The target is a bacterial fluoroacetyl-CoA thioesterase.

Target sequence: MELKAGMTAKAELLVDKTCTADVWGSGNLEVLSTPRLIALMEQAATEVLKGRLEEGMTSVGTSIKMSHTAATPIGLTVWAEAKLLSFSGRTFEFYIKAFDEAGSIGEAEHTRAAVKIERFMEKVLAKRK

Starting minibinder sequence: SKEVELRWDENSLLDFSEFLRLLMAYARSGKSFEEVVEELFPGYDVEEVRKDYNRFMEAFRNAF

The predicted pose of the binder on its target:
């Protein structure tokens, strides 16, 4: 199916000890860490693009600006909903909302770029000594 | 509310996914930072990884 502005996708997770702030070191509380929420938001954005890029291509995130406005304890489910707002060339702009079972917990503006897998990995692997 | 802004490109040593893998492994392992980096990212320059790791961690200074 061809990409169109307005397409959406979701990703979710059940909060457990593996994703809490005190374990991730981003904070001291036993609540969903902000880095893990950002990863979930990215995952939702990649789901919008899944199967819709040319063969040999993938997307990489290039920026995110987000807010994390409420804490979520262990035992609750969190989900992110990504909407493709626009795209031009190989750049994709997303707006992302996140929720737990009690309501909104955050939102983001996120940019991804389509890259050729082989060329991108060649540059990444060149970092090896 | 906690606001975070991250920006990276193909010239960054770590992408966000790699940063998260490193963060989780280091926080849980009890091993030195160098040992975790060598296990996850063999051949990477540990001091360059440390620079990127610290840059990412600064973005979360006031986060959950």
């Amino acid at each position: 199916m061809e990409l169109k502005a307005g397409m959406t996708a979701k990703a979710e997770l059940l909060v457990d000890k593996t994703c809490t702030a005190d374990v991730w070191g981003s904070g001291n509380l036993e609540v969903l860490s902000t880095p893990r929420l950002i990863a979930l938001m990215e995952q939702a954005a990649t789901e919008v693009l899944k199967g819709r890029l040319e063969e040999g291509m993938t997307s990489v995130g290039t920026s995110i600006k987000m807010s994390h406005t409420a804490a979520t304890p262990i035992g609750l489910t969190v989900w992110a909903e990504a909407k493709l707002l626009s795209f031009s060339g190989r750049t994709f702009e997303f707006y992302i909302k996140a929720f737990d079972e009690a309501g909104s917990i955050g939102e983001a503006e996120h940019t991804r770029a389509a890259v050729k897998i082989e060329r991108f990995m060649e540059k990444v692997l060149a970092k090896r000594k | 509310s906690k606001e975070v802004e991250l920006r990276w490109d193909e010239n960054s040593l770590l992408d966000f996914s790699e940063f998260l893998r490193l963060l989780m492994a280091y926080a849980r392992s009890g091993k030195s930072f160098e040992e975790v980096v060598e296990e996850l990212f063999p051949g990477y320059d540990v001091e360059e990884v440390r620079k990127d790791y610290n840059r990412f961690m600064e973005a979360f200074r006031n986060a959950f």

Every structure and effect described here comes from a computer prediction of the interface, and none has been measured.

The first round combines P42W and F64S. The binder's Pro42 only grazes target Arg128, while its C-terminal Phe64 rests against target Val31, His68, Ala70 and Ala71 and makes backbone hydrogen bonds to Ser26 and Thr34. The variant scores far below the parent sequence and is discarded. It has no reliable modelled position on the target, perhaps because serine cannot fill the space the ring leaves.

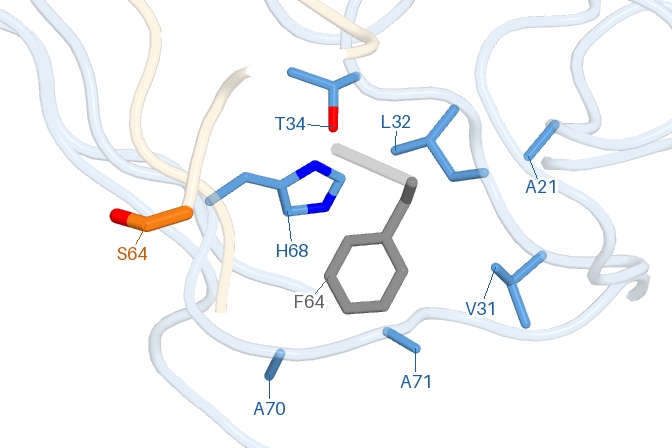
F64S, overlaid on the parent's pose, with the old side chain gray, the new one orange, and target residues including Val31, Thr34 and His68 blue. The close-ups each come from a single predicted structure, whose polar contacts are dashed; only those that persist from model to model count as bonds in the text.

Round 2 alters the same two residues with P42S and F64T. Predicted binding is weaker, and the parent sequence stays. The placement is again uncertain. Threonine has a methyl group that serine lacks, but the milder loss could equally reflect the different residue at position 42.

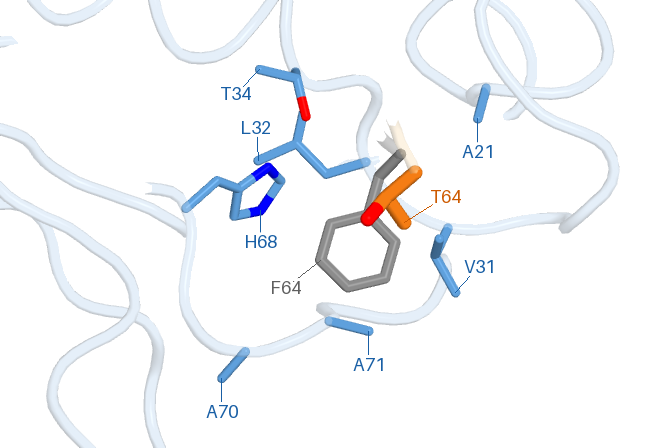
F64T among target Val31, Thr34, His68 and Ala70.

In round 3, R28Q replaces an arginine in the binder's first helix that lies against target Val23. The substitution is predicted to be tolerated, but is not adopted. Gln28 scarcely reaches Val23, and elsewhere binder Pro42 gains a backbone hydrogen bond to target Arg128. The arginine's contact seems to matter little.

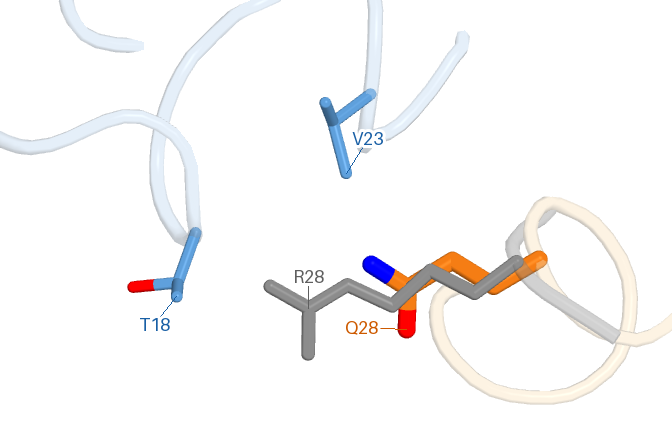
R28Q near target Thr18 and Val23.

Round 4 introduces F16Y in the same helix, where phenylalanine touches target Pro35, Ile38 and Ala39. The change is expected to enhance affinity and enters the parent sequence. Tyr16 hydrogen-bonds to target Glu42 and lies along the target strand from Gly61 to Ile64, suggesting that the hydroxyl anchors the ring in a new position. Binder Glu18 also gains a salt bridge to target Lys127, and binder Ala27 meets target Trp24, while binder Trp8 and Leu20 lose their packing against target Gly61 and Trp24, respectively.

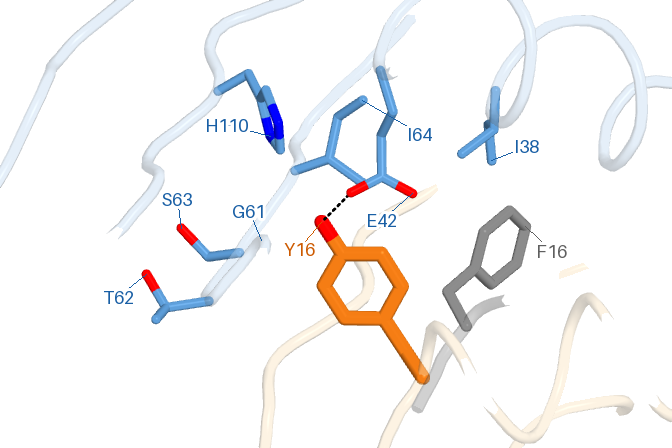
F16Y beside target Ile38, Glu42 and Gly61 to Ile64.

Round 5 adds a hydroxyl to another ring with F60Y. Phe60, in the binder's third helix, nestles against target Ser26, Thr34, Pro35 and Ile38. A large predicted loss rules the change out. No dependable complex emerges, but this site may offer a hydroxyl neither room nor a suitable partner.

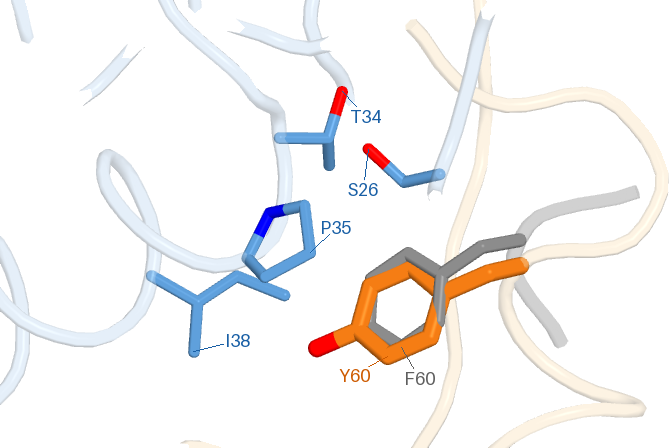
F60Y with target Ser26, Thr34, Pro35 and Ile38.

Round 6 pairs L13D with F64S. Binder Leu13, in a loop, holds target Lys127 through packing and a backbone hydrogen bond, and Phe64 occupies its site by target Val31 and His68. Predicted binding is much weaker, so neither substitution is kept. The binding mode is unresolved, and any attraction between aspartate and the lysine apparently cannot offset the removal of two hydrophobic side chains.

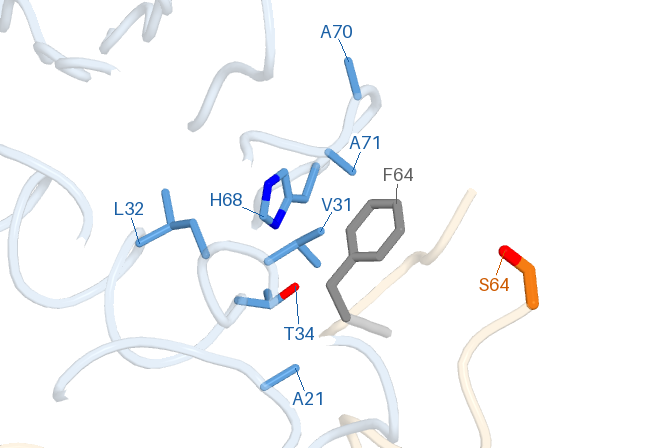
F64S, overlaid on the parent's pose, near target Val31, His68 and Ala71.

V4F and A27K follow in round 7. Val4, on the binder's strand, touches target Ile38 and Met66 and pairs with the Met66 backbone, while binder Ala27 contacts target Trp24. The combination is predicted to be severely damaging and is dropped. Both replacements are much bulkier, so crowding is plausible, although there is no trustworthy structure to show it.

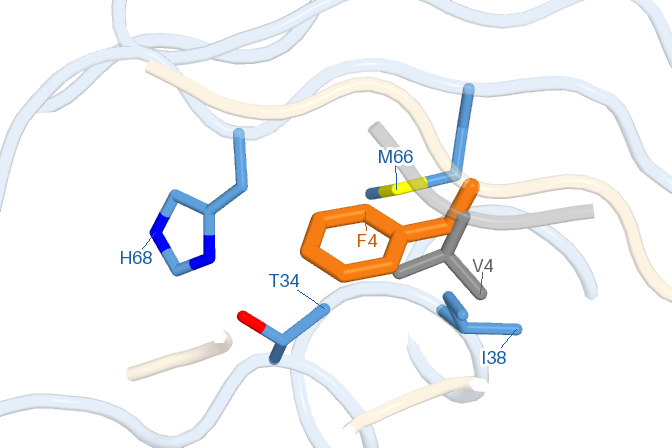
V4F beside target Ile38, Met66 and His68.

Round 8 tests L6D on the same strand, where leucine packs against target Ile64 and hydrogen-bonds to it backbone to backbone. The variant scores far below the parent sequence, which is retained. Its position on the target is uncertain. Aspartate is a poor strand former and is costly to bury beside isoleucine, and either property could undermine the pairing.

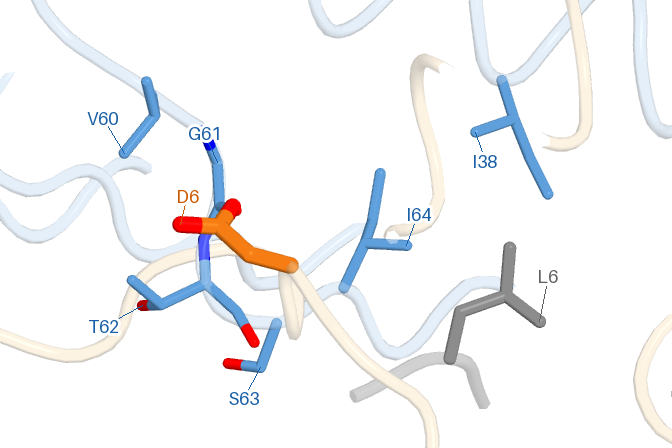
L6D, overlaid on the parent's pose, near target Ile38, Ser63 and Ile64.

Round 9 makes Y16K and Y44Q, replacing the binder tyrosine bonded to target Glu42 and a loop tyrosine that leans on target Lys127. The pair is expected to reduce affinity sharply and is rejected. No clear arrangement is predicted. Lysine could in principle pair with Glu42, but would probably not reproduce the ring's broad contact with the target strand.

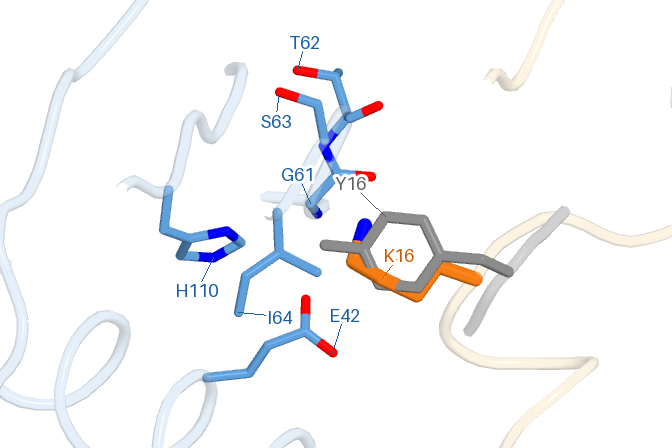
Y16K, overlaid on the parent's pose, with target Glu42, Thr62 and Ile64.

In round 10, Y44V shortens the binder side chain on target Lys127, and F64Y extends the ring beside target Val31 and His68. Predicted binding is essentially unchanged, and the parent sequence stands. Val44 still touches Lys127, and Tyr64 keeps the phenylalanine's contacts while adding target Leu29, though binder Arg7 loses target Ser63. Both sites appear to accept replacements that preserve their packing.

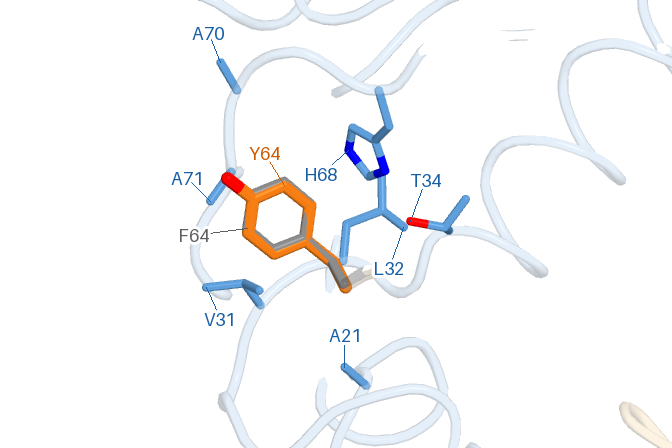
F64Y among target Val31, Thr34, His68 and Ala70.

Round 11 changes the binder's third helix with M57G and F60K. Met57 only brushes target Gly25 and Ser26, whereas Phe60 sits against the patch around target Pro35 and Ile38. The predicted loss is large, and the variant is set aside. It cannot be placed with confidence. Glycine may loosen the helix, and lysine would bring a charge to a largely nonpolar surface.

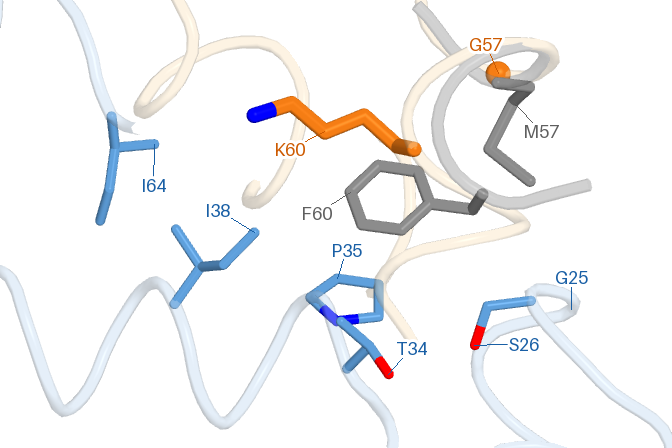
M57G and F60K, overlaid on the parent's pose, near target Gly25, Ser26, Pro35 and Ile38.

Round 12 combines Y16W and Y44V, at the binder tyrosines contacting target Glu42 and Lys127. This variant scores below the parent sequence and is not kept. Trp16 retains the Glu42 hydrogen bond and the strand contacts and also reaches target His110, while Val44 stays on Lys127. The contacts therefore do not explain the decline.

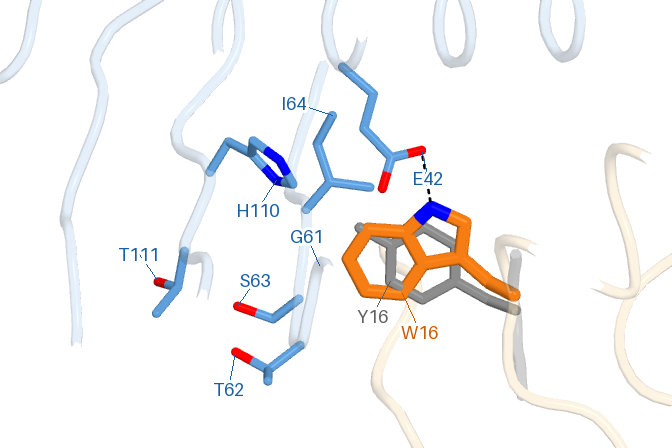
Y16W with target Glu42, Ile64 and His110.

Round 13 joins S17E to F64Y. Binder Ser17 makes only marginal contact with target Glu42, and Phe64 lies by target Val31 and His68. The pair is predicted to be advantageous, and both substitutions are carried forward. Glu17 forms a salt bridge with target Arg112, hydrogen-bonds to the Gly61 backbone and packs against Glu42, Val60 and Gly61. Tyr64 again reaches target Leu29. Elsewhere, binder Glu3 meets target Ser67, and binder Arg28 approaches the like-charged target Arg36. The new bonds of Glu17 may outweigh its repulsion from Glu42, although neither substitution is tested alone.

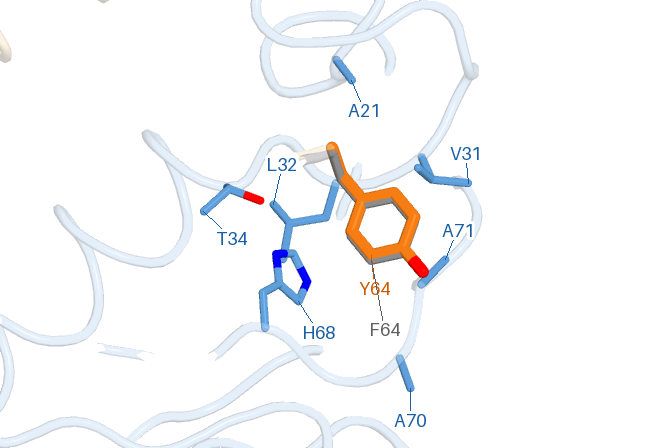
F64Y beside target Val31, His68, Ala70 and Ala71.

Round 14 tries F60W and Y64A, enlarging the binder ring on target Pro35 and Ile38 and removing the one by target Val31 and His68. Predicted binding is far weaker, leaving the parent sequence in place. With no reliable geometry to inspect, one possible reading is that tryptophan overfills its site while alanine leaves the other empty.

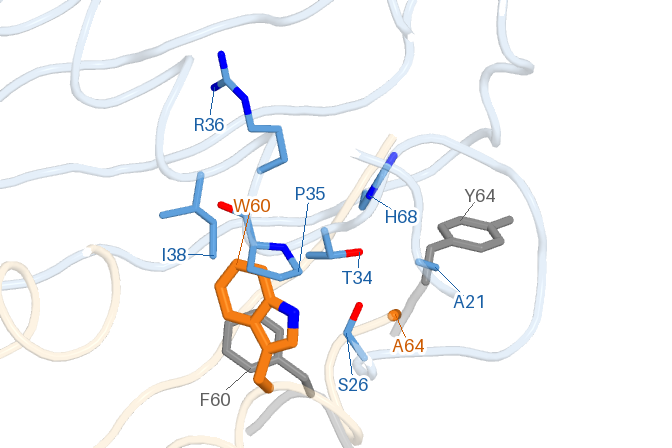
F60W and Y64A, overlaid on the parent's pose, with target Thr34, Pro35, Ile38 and His68.

Round 15 introduces M24E and E38R. Binder Met24 lies against target Trp24, while Glu38, in the binder's second helix, has no consistent target contact. The result is a large predicted gain, and the variant becomes the parent sequence. Glu24 still touches Trp24, Arg38 finds no lasting partner on the target, and binder Arg28 is no longer close to target Arg36. Relief of that repulsion or a better overall charge distribution may help, but the contacts do not clearly account for so large an effect.

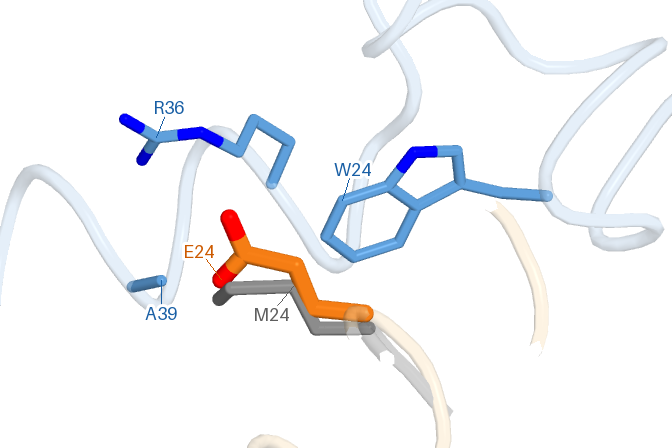
M24E near target Trp24, Arg36 and Ala39.

In round 16, E48Q neutralizes a residue in the binder's third helix that has no regular contact with the target. The variant scores about level with the parent sequence and is not adopted. Gln48 likewise stays out of the interface, which probably explains the indifference.

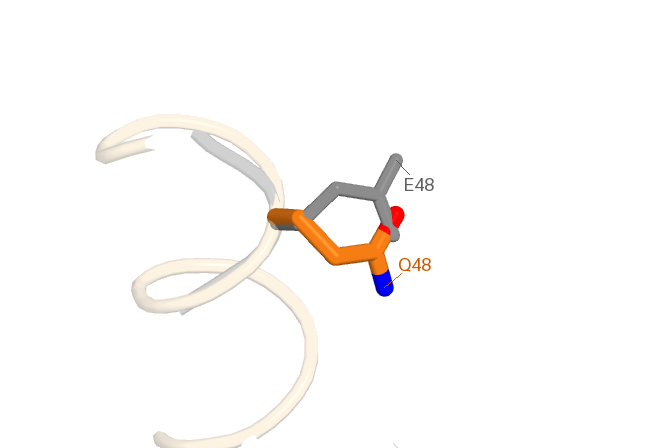
E48Q, with no target residue near enough to be drawn.

Round 17 makes V4I, adding one carbon to the binder side chain against target Ile38 and Met66. Predicted affinity hardly moves, so valine remains. Ile4 keeps both contacts and the backbone bond to Met66, consistent with the similar branched shapes of these strand-favoring residues.

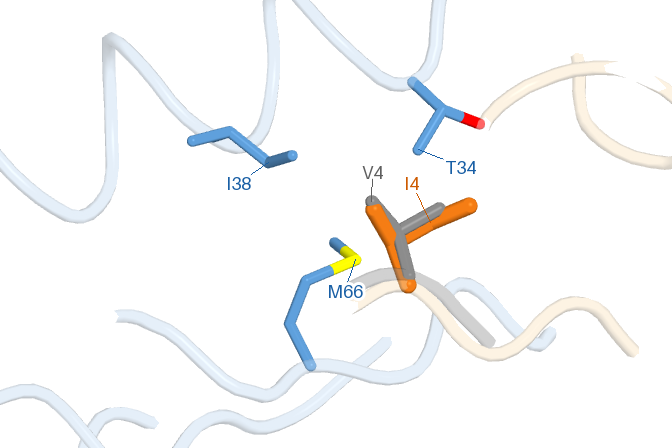
V4I with target Thr34, Ile38 and Met66.

The best design is the one from round 15. It carries F16Y, S17E, M24E, E38R and F64Y, scores far above the starting sequence, and has a confidently predicted interface.

Final sequence: SKEVELRWDENSLLDYEEFLRLLEAYARSGKSFEEVVRELFPGYDVEEVRKDYNRFMEAFRNAY

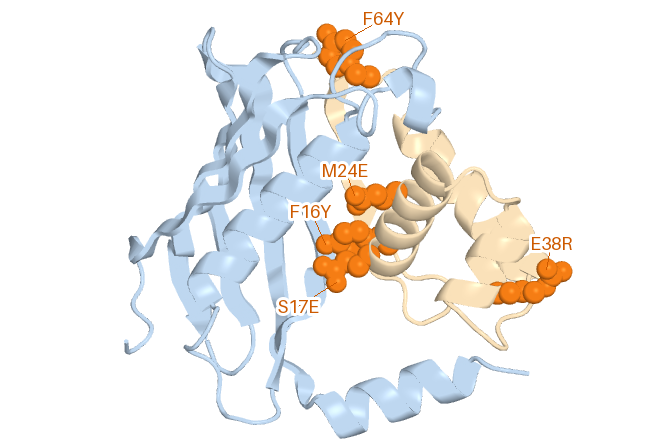
The final complex, with the target pale blue, the binder pale orange, and side chains that differ from the start as orange spheres.

The predictions favor a binder whose residues 2 to 8 pair with the backbone of the target strand from Thr62 to His68, with valine or isoleucine at binder position 4 and leucine at 6. In the binder's first helix, tyrosine is preferred at 16, where it both covers that strand and bonds to target Glu42. Glutamate at 17, reaching target Arg112, and the combination of Glu24 and Arg38 also accompany predicted gains, though their individual contributions are unknown. Near the binder's C-terminus, the predictions favor phenylalanine at 60, against target Pro35 and Ile38, and phenylalanine or tyrosine at 64, against target Val31 and His68. Binder positions 28 and 48, and probably 44, allow some variation.

The clearest substitutions to avoid are aspartate at 6 and tyrosine at 60, each predicted to be very damaging alone. Paired substitutions also argue, less directly, against small residues at 64, lysine or tryptophan at 16 or 60, and bulky residues at 4 and 27.